An aspartate on an exposed strand is the landmark of this site, with more acidic residues to one side and a leucine-rich helical surface to the other. It belongs to a bacterial polymerase beta nucleotidyltransferase domain-containing protein, possibly shown as just one domain, and the binder is a nanobody. Every structure here is a computed model, and every binding outcome is a prediction drawn from such models.

Target sequence: MVIADPHLDEIVRLLKGYEPERIILFGSRARGDADEYSDYDLIVIKRTERPFLERLRDMVPYLVAFGRTADILVYTPEEFEQMGEVGLGWMVRQEGVVLYERPQDGSAQVV

Starting nanobody: DVQLQASGGGSVQAGGSLRLSCVASQNLFSFATLGWYRQVPGSQRERVALIVLDEIYYAGSVEGRFTISRDNAKNSIYLQMNNLKPEDSAVYYCRASFFRGYWGQGTQVTVSS

The predicted pose of the binder on its target:
Amino acid sequence: MVIADPHLDEIVRLLKGYEPERIILFGSRARGDADEYSDYDLIVIKRTERPFLERLRDMVPYLVAFGRTADILVYTPEEFEQMGEVGLGWMVRQEGVVLYERPQDGSAQVV
Amino acid sequence: DVQLQASGGGSVQAGGSLRLSCVASQNLFSFATLGWYRQVPGSQRERVALIVLDEIYYAGSVEGRFTISRDNAKNSIYLQMNNLKPEDSAVYYCRASFFRGYWGQGTQVTVSS
């Protein structure tokens, strides 16, 4: 369960305009050891043909609009799956919290 | 770990200039985002200037007066502050990040009227 944080709601709302597949929080705010001034560290999963560095530039309007310090990295689903379990891939797999996931095509399994 | 060392603060009269420096312990190409922030006691850190790769953004309150720059050979980030006003008084922090952000220790800027 993610603890309510209006700044997380704000950045998710902003990033939905980019139409991502998934938004993942990591770092101190995902671990629960953040303070008021801690960064918001985000992974955005987006299907795109744009090169990695251009995606970083694409995030600048969202960084500027967001009122707190954030780092936003954008990966394709395939790139994210291929990160493996070292470095950033390990960190996100251990502590990442999914903040948003785009609804998929097709029927959801009825419970 | 990455270390950032900020310097160049001081006291200056309104209308004056200061240049802040921030030296990183590693190559600046290791980072996607470089910036300067400022804070007065009891307030949030305010973004002053940002370099994202080769794009530069300024807070509206400093645009036209402040210039952020980098010197890759010296692993250094600068903030040239011109036409300083008393409301620019704050502790200034440099920041460098990619998927993890690193902050310098603050350097105090005091602008007297």

Residues are numbered sequentially along each chain, not by an antibody scheme. In the starting model, the nanobody's CDR3 sets Arg95 and Ser97 against that aspartate, target Asp71, and Phe98 and Phe99 against target Leu73. CDR2 lies along the helix bearing target Leu53, Arg57 and Val60. Replacements are always in the nanobody, and each mutant is built from and compared with the current lead, initially the starting design.

Q: What do Tyr57→Asn in CDR2 and Gly101→Ala in CDR3 do together?

A: Predicted binding is about the same, so the start remains the current lead. Tyr57 rests on target Val60, whereas the smaller, polar Asn only grazes target Val64. Ala101, like glycine, sits at the fringe of target Asp39 and Asp71. Nanobody Arg47 loses a hydrogen bond while Gln44 gains contact with target Tyr37, so the changes may offset each other.

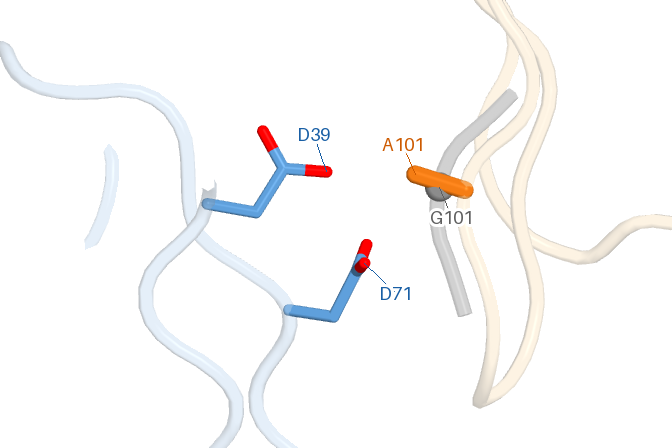
Gly101→Ala near target Asp39 and Asp71, with the old side chain gray, the new one orange and target residues blue. Each close-up shows one of several predicted models, with close polar atoms joined by dashes; only those that persist from model to model count as bonds in the text.

Q: How does the start respond to Glu55→Asp in CDR2 with Phe99→Tyr in CDR3?

A: This mutant is predicted to bind more tightly and becomes the current lead. Glu55 merely lies against target Arg57, but the shorter Asp forms a salt bridge with it. Tyr99 keeps phenylalanine's contacts with target Leu73 and Leu88 and also reaches Phe26, Gly87 and Met91. Better charge pairing and broader ring contact could each contribute.

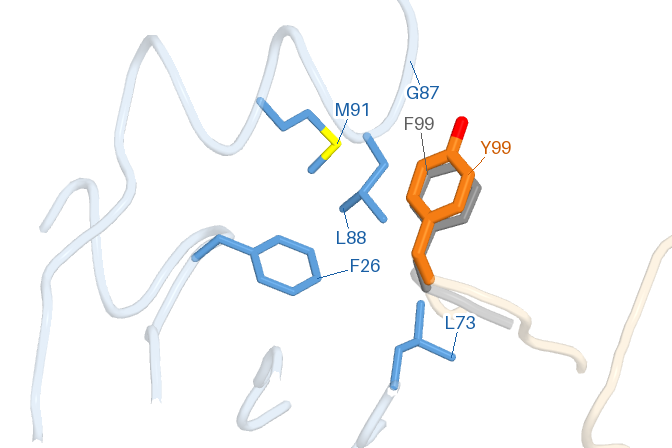
Phe99→Tyr among target Phe26, Leu73, Gly87, Leu88 and Met91.

Q: What follows from Phe98→Leu and Tyr99→Phe, side by side in CDR3?

A: Predicted binding hardly changes, and neither is kept. Leu98 only brushes target Phe52 and Leu73, which the ring pressed against, and Phe99 retains just Leu73. New hydrogen bonds from nanobody Gly101 to target Asp71 and from Trp103 to target Asp39 may compensate.

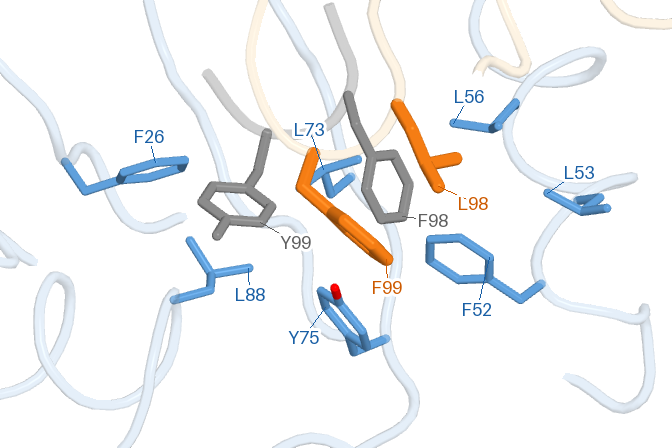
Phe98→Leu and Tyr99→Phe with target Phe26, Phe52, Leu73 and Leu88.

Q: Suppose CDR2 takes Leu53→Gln and Asp55→Ala?

A: The mutant is predicted to bind more weakly. Nanobody Leu53 spans target Leu53, Leu56 and Arg57, while the polar Gln holds only the first. Ala55 still touches target Arg57 but has no charge to pair with it. Either loss could account for the decline.

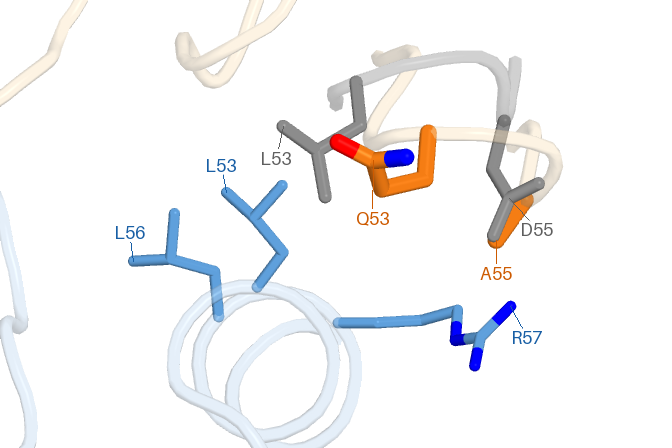
Leu53→Gln and Asp55→Ala beside target Leu53, Leu56 and Arg57.

Q: What is the effect of Ser97→Asp alone, in CDR3?

A: It is predicted to bind much more weakly, and the model finds no reliable placement for the nanobody. Ser97 hydrogen-bonds to target Asp71. Aspartate would replace that hydroxyl with a negative charge facing another, so repulsion is the likely cause.

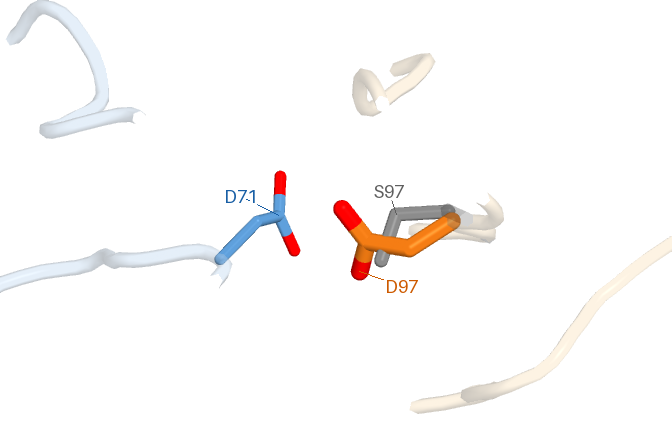
Ser97→Asp near target Asp71, with the mutant laid onto the earlier design's pose.

Q: How do Tyr57→Asp and Tyr99→Lys fare?

A: Together they are predicted to bind more weakly. Asp57 leaves target Val60 and scarcely reaches Val64, and Lys99 keeps only target Leu73 from tyrosine's broad footprint. Charged groups probably suit these nonpolar surfaces poorly. Since Asn57 gave up the same contact in a mutant that held level, suspicion leans toward Lys99.

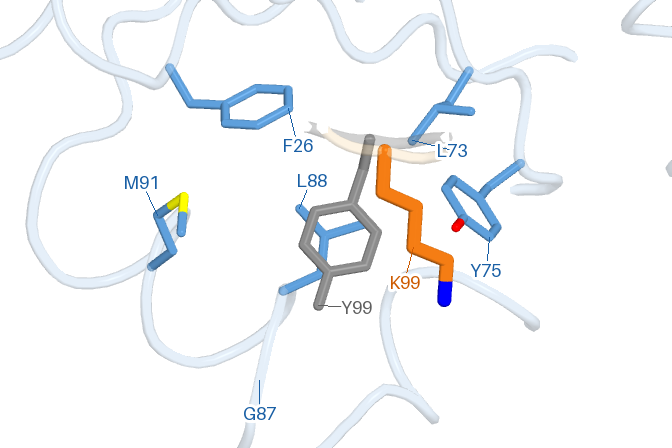
Tyr99→Lys beside target Phe26, Leu73, Leu88 and Met91.

Q: What happens with Val52→Thr in CDR2?

A: The nanobody is predicted to bind far more weakly, with no dependable docking arrangement. Val52 sits against target Val60. Threonine has nearly the same shape but swaps a methyl for a hydroxyl, which suggests that this spot on the helix needs a nonpolar partner.

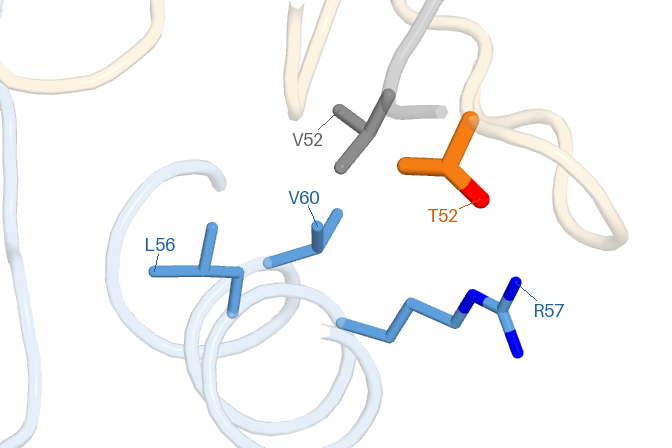
Val52→Thr near target Leu56, Arg57 and Val60.

Q: What comes of Leu53→Val with Tyr99→Leu?

A: This pair is predicted to bind more weakly. The shorter Val53 keeps target Leu53 and Arg57 but loses Leu56. Leu99 only skims target Phe26, Leu73 and Leu88, where tyrosine lay firmly. Both newcomers are hydrophobic, so reach and shape appear to matter too.

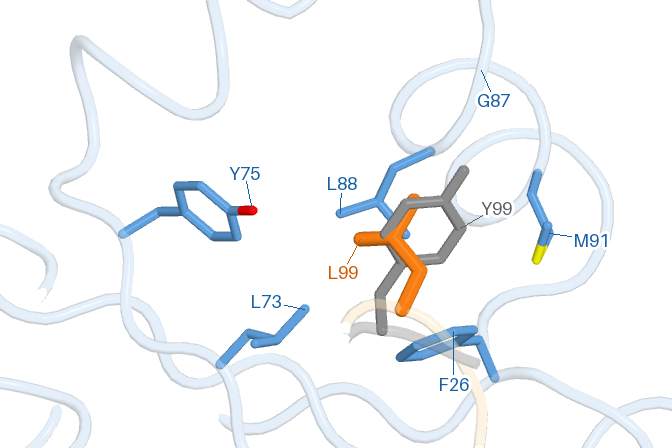
Tyr99→Leu with target Phe26, Leu73, Tyr75 and Leu88.

Q: What if CDR3 carries Ser97→Arg and Phe98→Arg?

A: The mutant is predicted to bind much more weakly. Arg97 trades serine's hydrogen bond for salt bridges with target Asp41 and Asp71, while Arg98 loses target Phe52 and hardly meets Leu73. Crowding at 97 or a charge beside nonpolar surface at 98 may outweigh the new ion pairs.

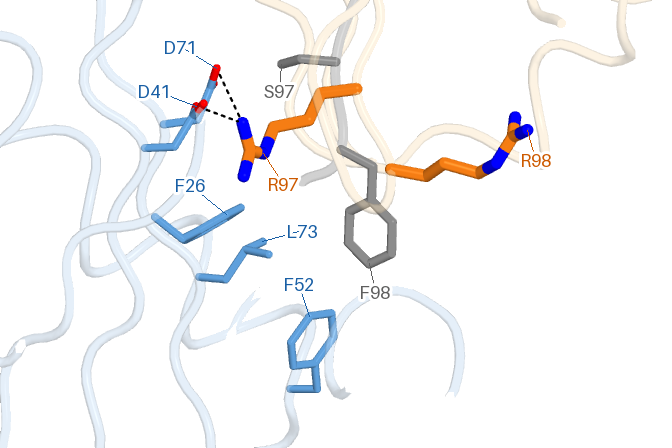
Ser97→Arg and Phe98→Arg with target Asp41, Phe52, Asp71 and Leu73.

Q: What do Leu53→Asp and Tyr99→Arg bring?

A: They are predicted to make the nanobody bind far more weakly. Asp53 gains a salt bridge to target Arg57 but abandons target Leu53 and Leu56. Arg99, like lysine earlier, holds only target Leu73. One ion pair seems poor payment for hydrophobic contact lost in both loops.

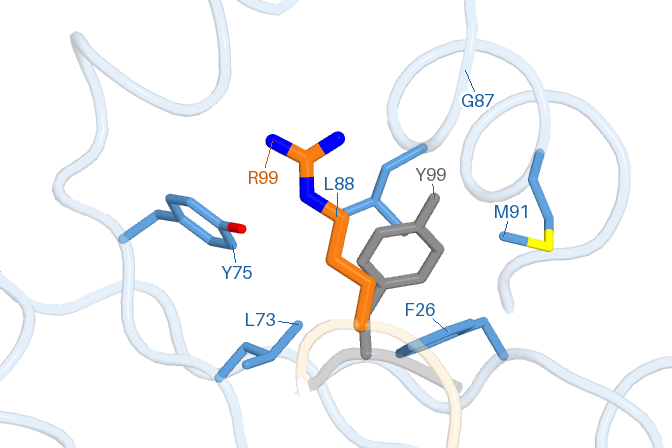
Tyr99→Arg beside target Phe26, Leu73, Leu88 and Met91.

Q: Does Ala32→Leu in CDR1 alter the picture?

A: Predicted binding stays about level, and the current lead stands. Leucine settles against target Leu56, which alanine only grazed, but nanobody Phe98 loses target Phe52. One nonpolar contact may simply be exchanged for another.

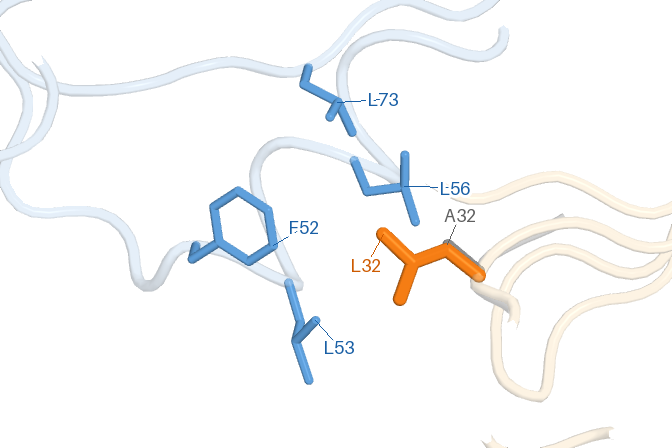
Ala32→Leu near target Phe52, Leu53, Leu56 and Leu73.

Q: How does Asp55→Glu combine with Gly101→Arg?

A: The combination is predicted to bind much more weakly. Glu55 preserves the salt bridge to target Arg57 here, and Arg101 pairs with target Asp39, Asp41 and Asp71, where glycine made little contact. Meanwhile nanobody Tyr99 loses target Met91 and Arg95 loses target Thr69. These contacts do not explain so large a drop, though a bulky residue at 101 might strain CDR3.

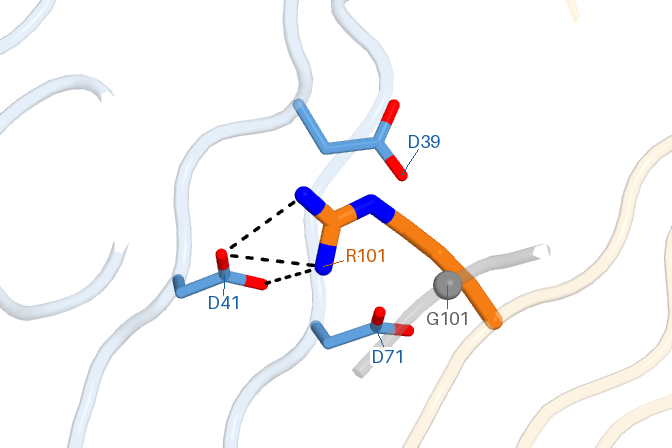
Gly101→Arg among target Asp39, Asp41 and Asp71.

Q: What about Phe29→Pro in CDR1 with Arg95→Lys in CDR3?

A: The mutant is predicted to bind more tightly, and both replacements enter the current lead. Neither residue at 29 has lasting contact with the target. Lys95 keeps arginine's salt bridges to target Asp39 and Asp71 but leaves Thr69. Nanobody Phe31 now meets target Leu53 and Leu56, and Val52 gains target Leu56, while Phe98 loosens its hold. Proline may reshape CDR1 or lysine may fit better, and the two cannot be separated.

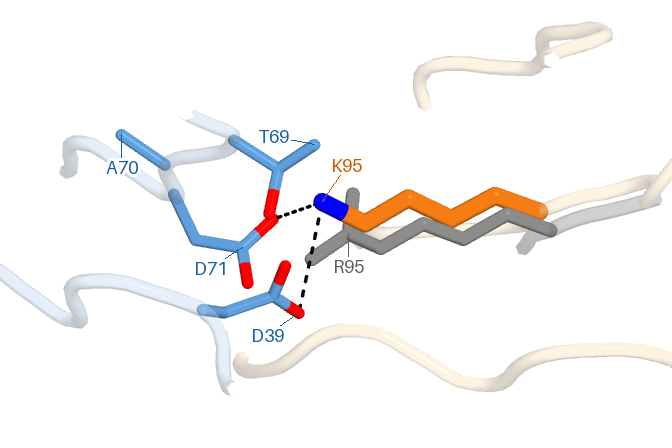
Arg95→Lys with target Asp39, Thr69, Ala70 and Asp71.

Q: What does Ile56→Thr do in CDR2?

A: Predicted binding is essentially unchanged, and the replacement is not kept. Neither side chain makes steady contact with the target, which probably explains why added polarity matters so little here.

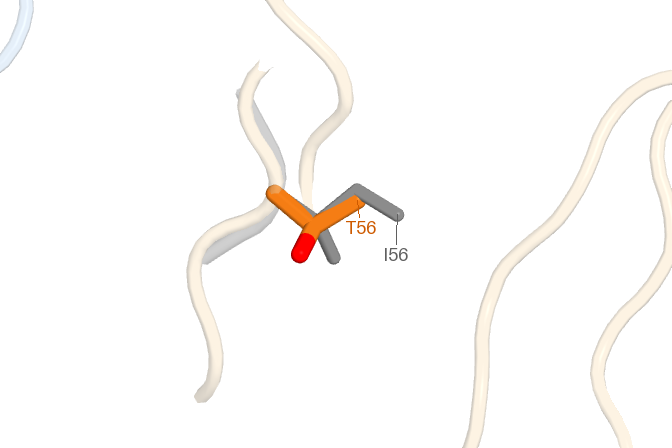
Ile56→Thr, with no target residue close enough to draw.

Q: What results from Val52→Gly with Gly101→Lys?

A: The nanobody is predicted to bind far more weakly, and its position on the target becomes uncertain. In the current lead, Val52 nestles among target Leu56, Arg57 and Val60, and the Gly101 backbone hydrogen-bonds to target Asp71. Glycine removes the first side chain, while lysine may crowd the second site. Either could be responsible.

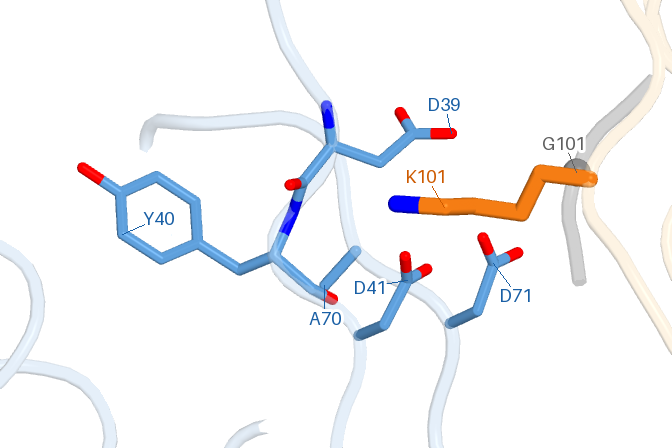
Gly101→Lys near target Asp39, Asp41 and Asp71, with the mutant laid onto the earlier design's pose.

Q: And Phe31→Leu in CDR1 with Val52→Met?

A: This mutant is predicted to bind much more weakly, again without a trustworthy model of the complex. Phe31 covers target Leu53 and Leu56, next to where Val52 sits. Methionine is nonpolar but longer and unbranched, so position 52 may demand valine's shape as well as its chemistry. Losing the ring at 31 could also contribute.

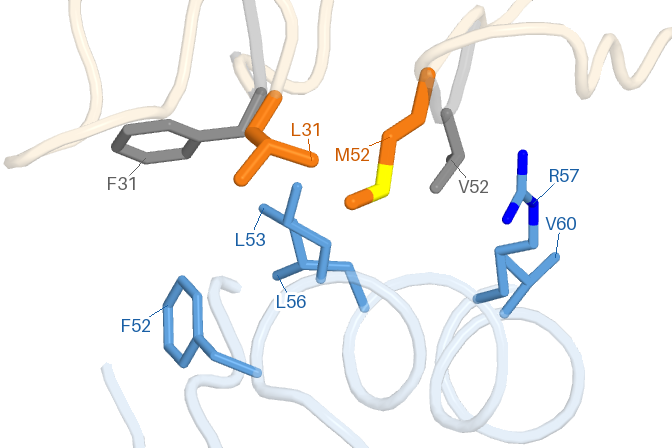
Phe31→Leu and Val52→Met near target Leu53, Leu56, Arg57 and Val60, with the mutant laid onto the earlier design's pose.

Q: What does Phe98→Leu do by itself?

A: It is predicted to bind more tightly and becomes the current lead. By now Phe98 only brushes target Leu73, and leucine does the same. Nanobody Tyr99 gains contact with target Met91, while Phe31 leaves the helix, so the contacts offer no clear explanation. The earlier mutant with Leu98 held level, but it had a different background and lacked Tyr99.

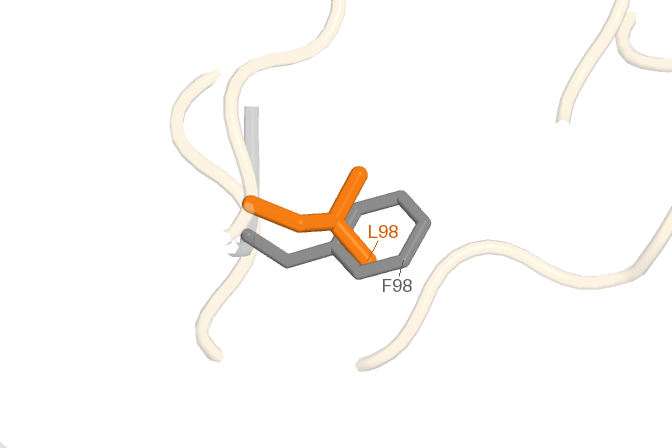
Phe98→Leu, with no target residue close enough to draw.

Q: How do Asp54→Leu and Tyr57→Ile play out in CDR2?

A: They yield a mutant predicted to bind more weakly. Position 54 only grazes target Arg57 before and after, and Ile57 keeps tyrosine's contact with target Val60. However, nanobody Arg47 loses target Val64, and nanobody Arg100 comes near the like-charged target Arg31. Those shifts, or the removal of a negative charge near target Arg57, may be the cost.

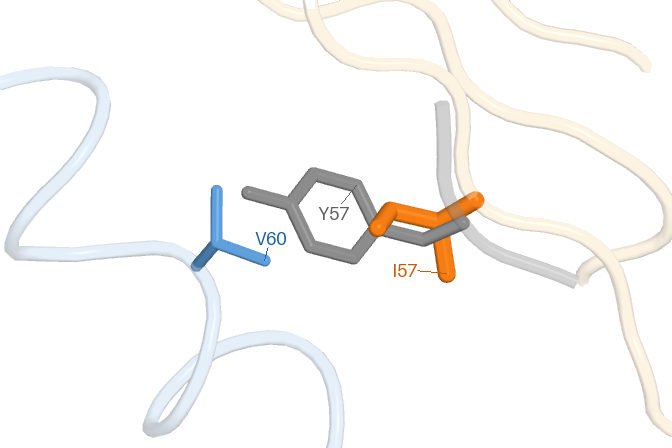
Tyr57→Ile beside target Val60.

Q: What is the outcome of Tyr57→Leu with Leu98→Val?

A: The pair is predicted to bind more weakly. Leu57 still meets target Val60, and Val98 stays as marginal to target Leu73 as leucine was. Nanobody Phe31 regains target Leu56, but Arg47 again loses target Val64. Tyrosine may support that neighbouring contact better than Leu or Ile, though neither is tested alone.

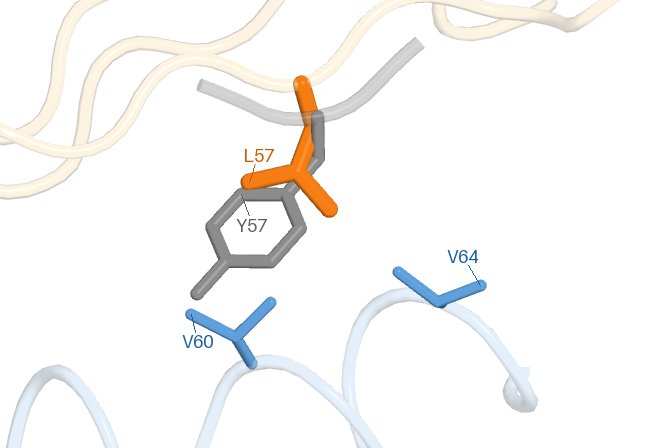
Tyr57→Leu near target Val60 and Val64.

The best design overall carries Phe29→Pro, Glu55→Asp, Arg95→Lys, Phe98→Leu and Phe99→Tyr. It is predicted to bind much more tightly than the start, and its interface is modelled with confidence.

Final nanobody: DVQLQASGGGSVQAGGSLRLSCVASQNLPSFATLGWYRQVPGSQRERVALIVLDDIYYAGSVEGRFTISRDNAKNSIYLQMNNLKPEDSAVYYCKASLYRGYWGQGTQVTVSS

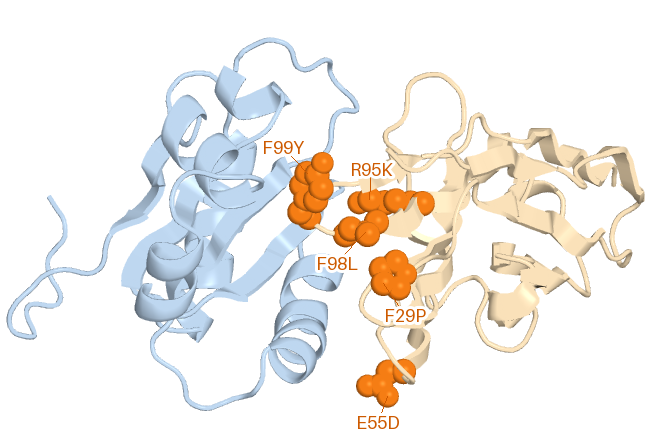
The final complex, with the target pale blue, the nanobody pale orange and the side chains that differ from the start as orange spheres.

Along the target's helix, the predictions favor compact, nonpolar Val52 against target Leu56, Arg57 and Val60, with nanobody Leu53 covering target Leu53 and acidic Asp55 pairing with target Arg57. Tyr57 suits target Val60, although one mutant with Asn there holds level. On the other nonpolar patch they favor aromatic Tyr99 against target Leu88 and Met91, with Leu98 beside it.

At the acidic patch, they favor positively charged Lys95 bridging target Asp39 and Asp71, with small Ser97 and the Gly101 backbone hydrogen-bonding to Asp71. The framework completes the interface: nanobody Gln44 hydrogen-bonds to target Glu36 and Arg68, Trp103 to target Asp39, and Arg47 rests on target Val64.

The predictions most clearly disfavor a polar side chain at nanobody position 52 and an acid at 97. Paired replacements also argue against resizing 52, placing polar or charged residues at 53, putting a charge at 99, and adding long basic side chains at 97, 98 or 101. On this target, extra salt bridges are not enough to make a design that is predicted to bind more tightly.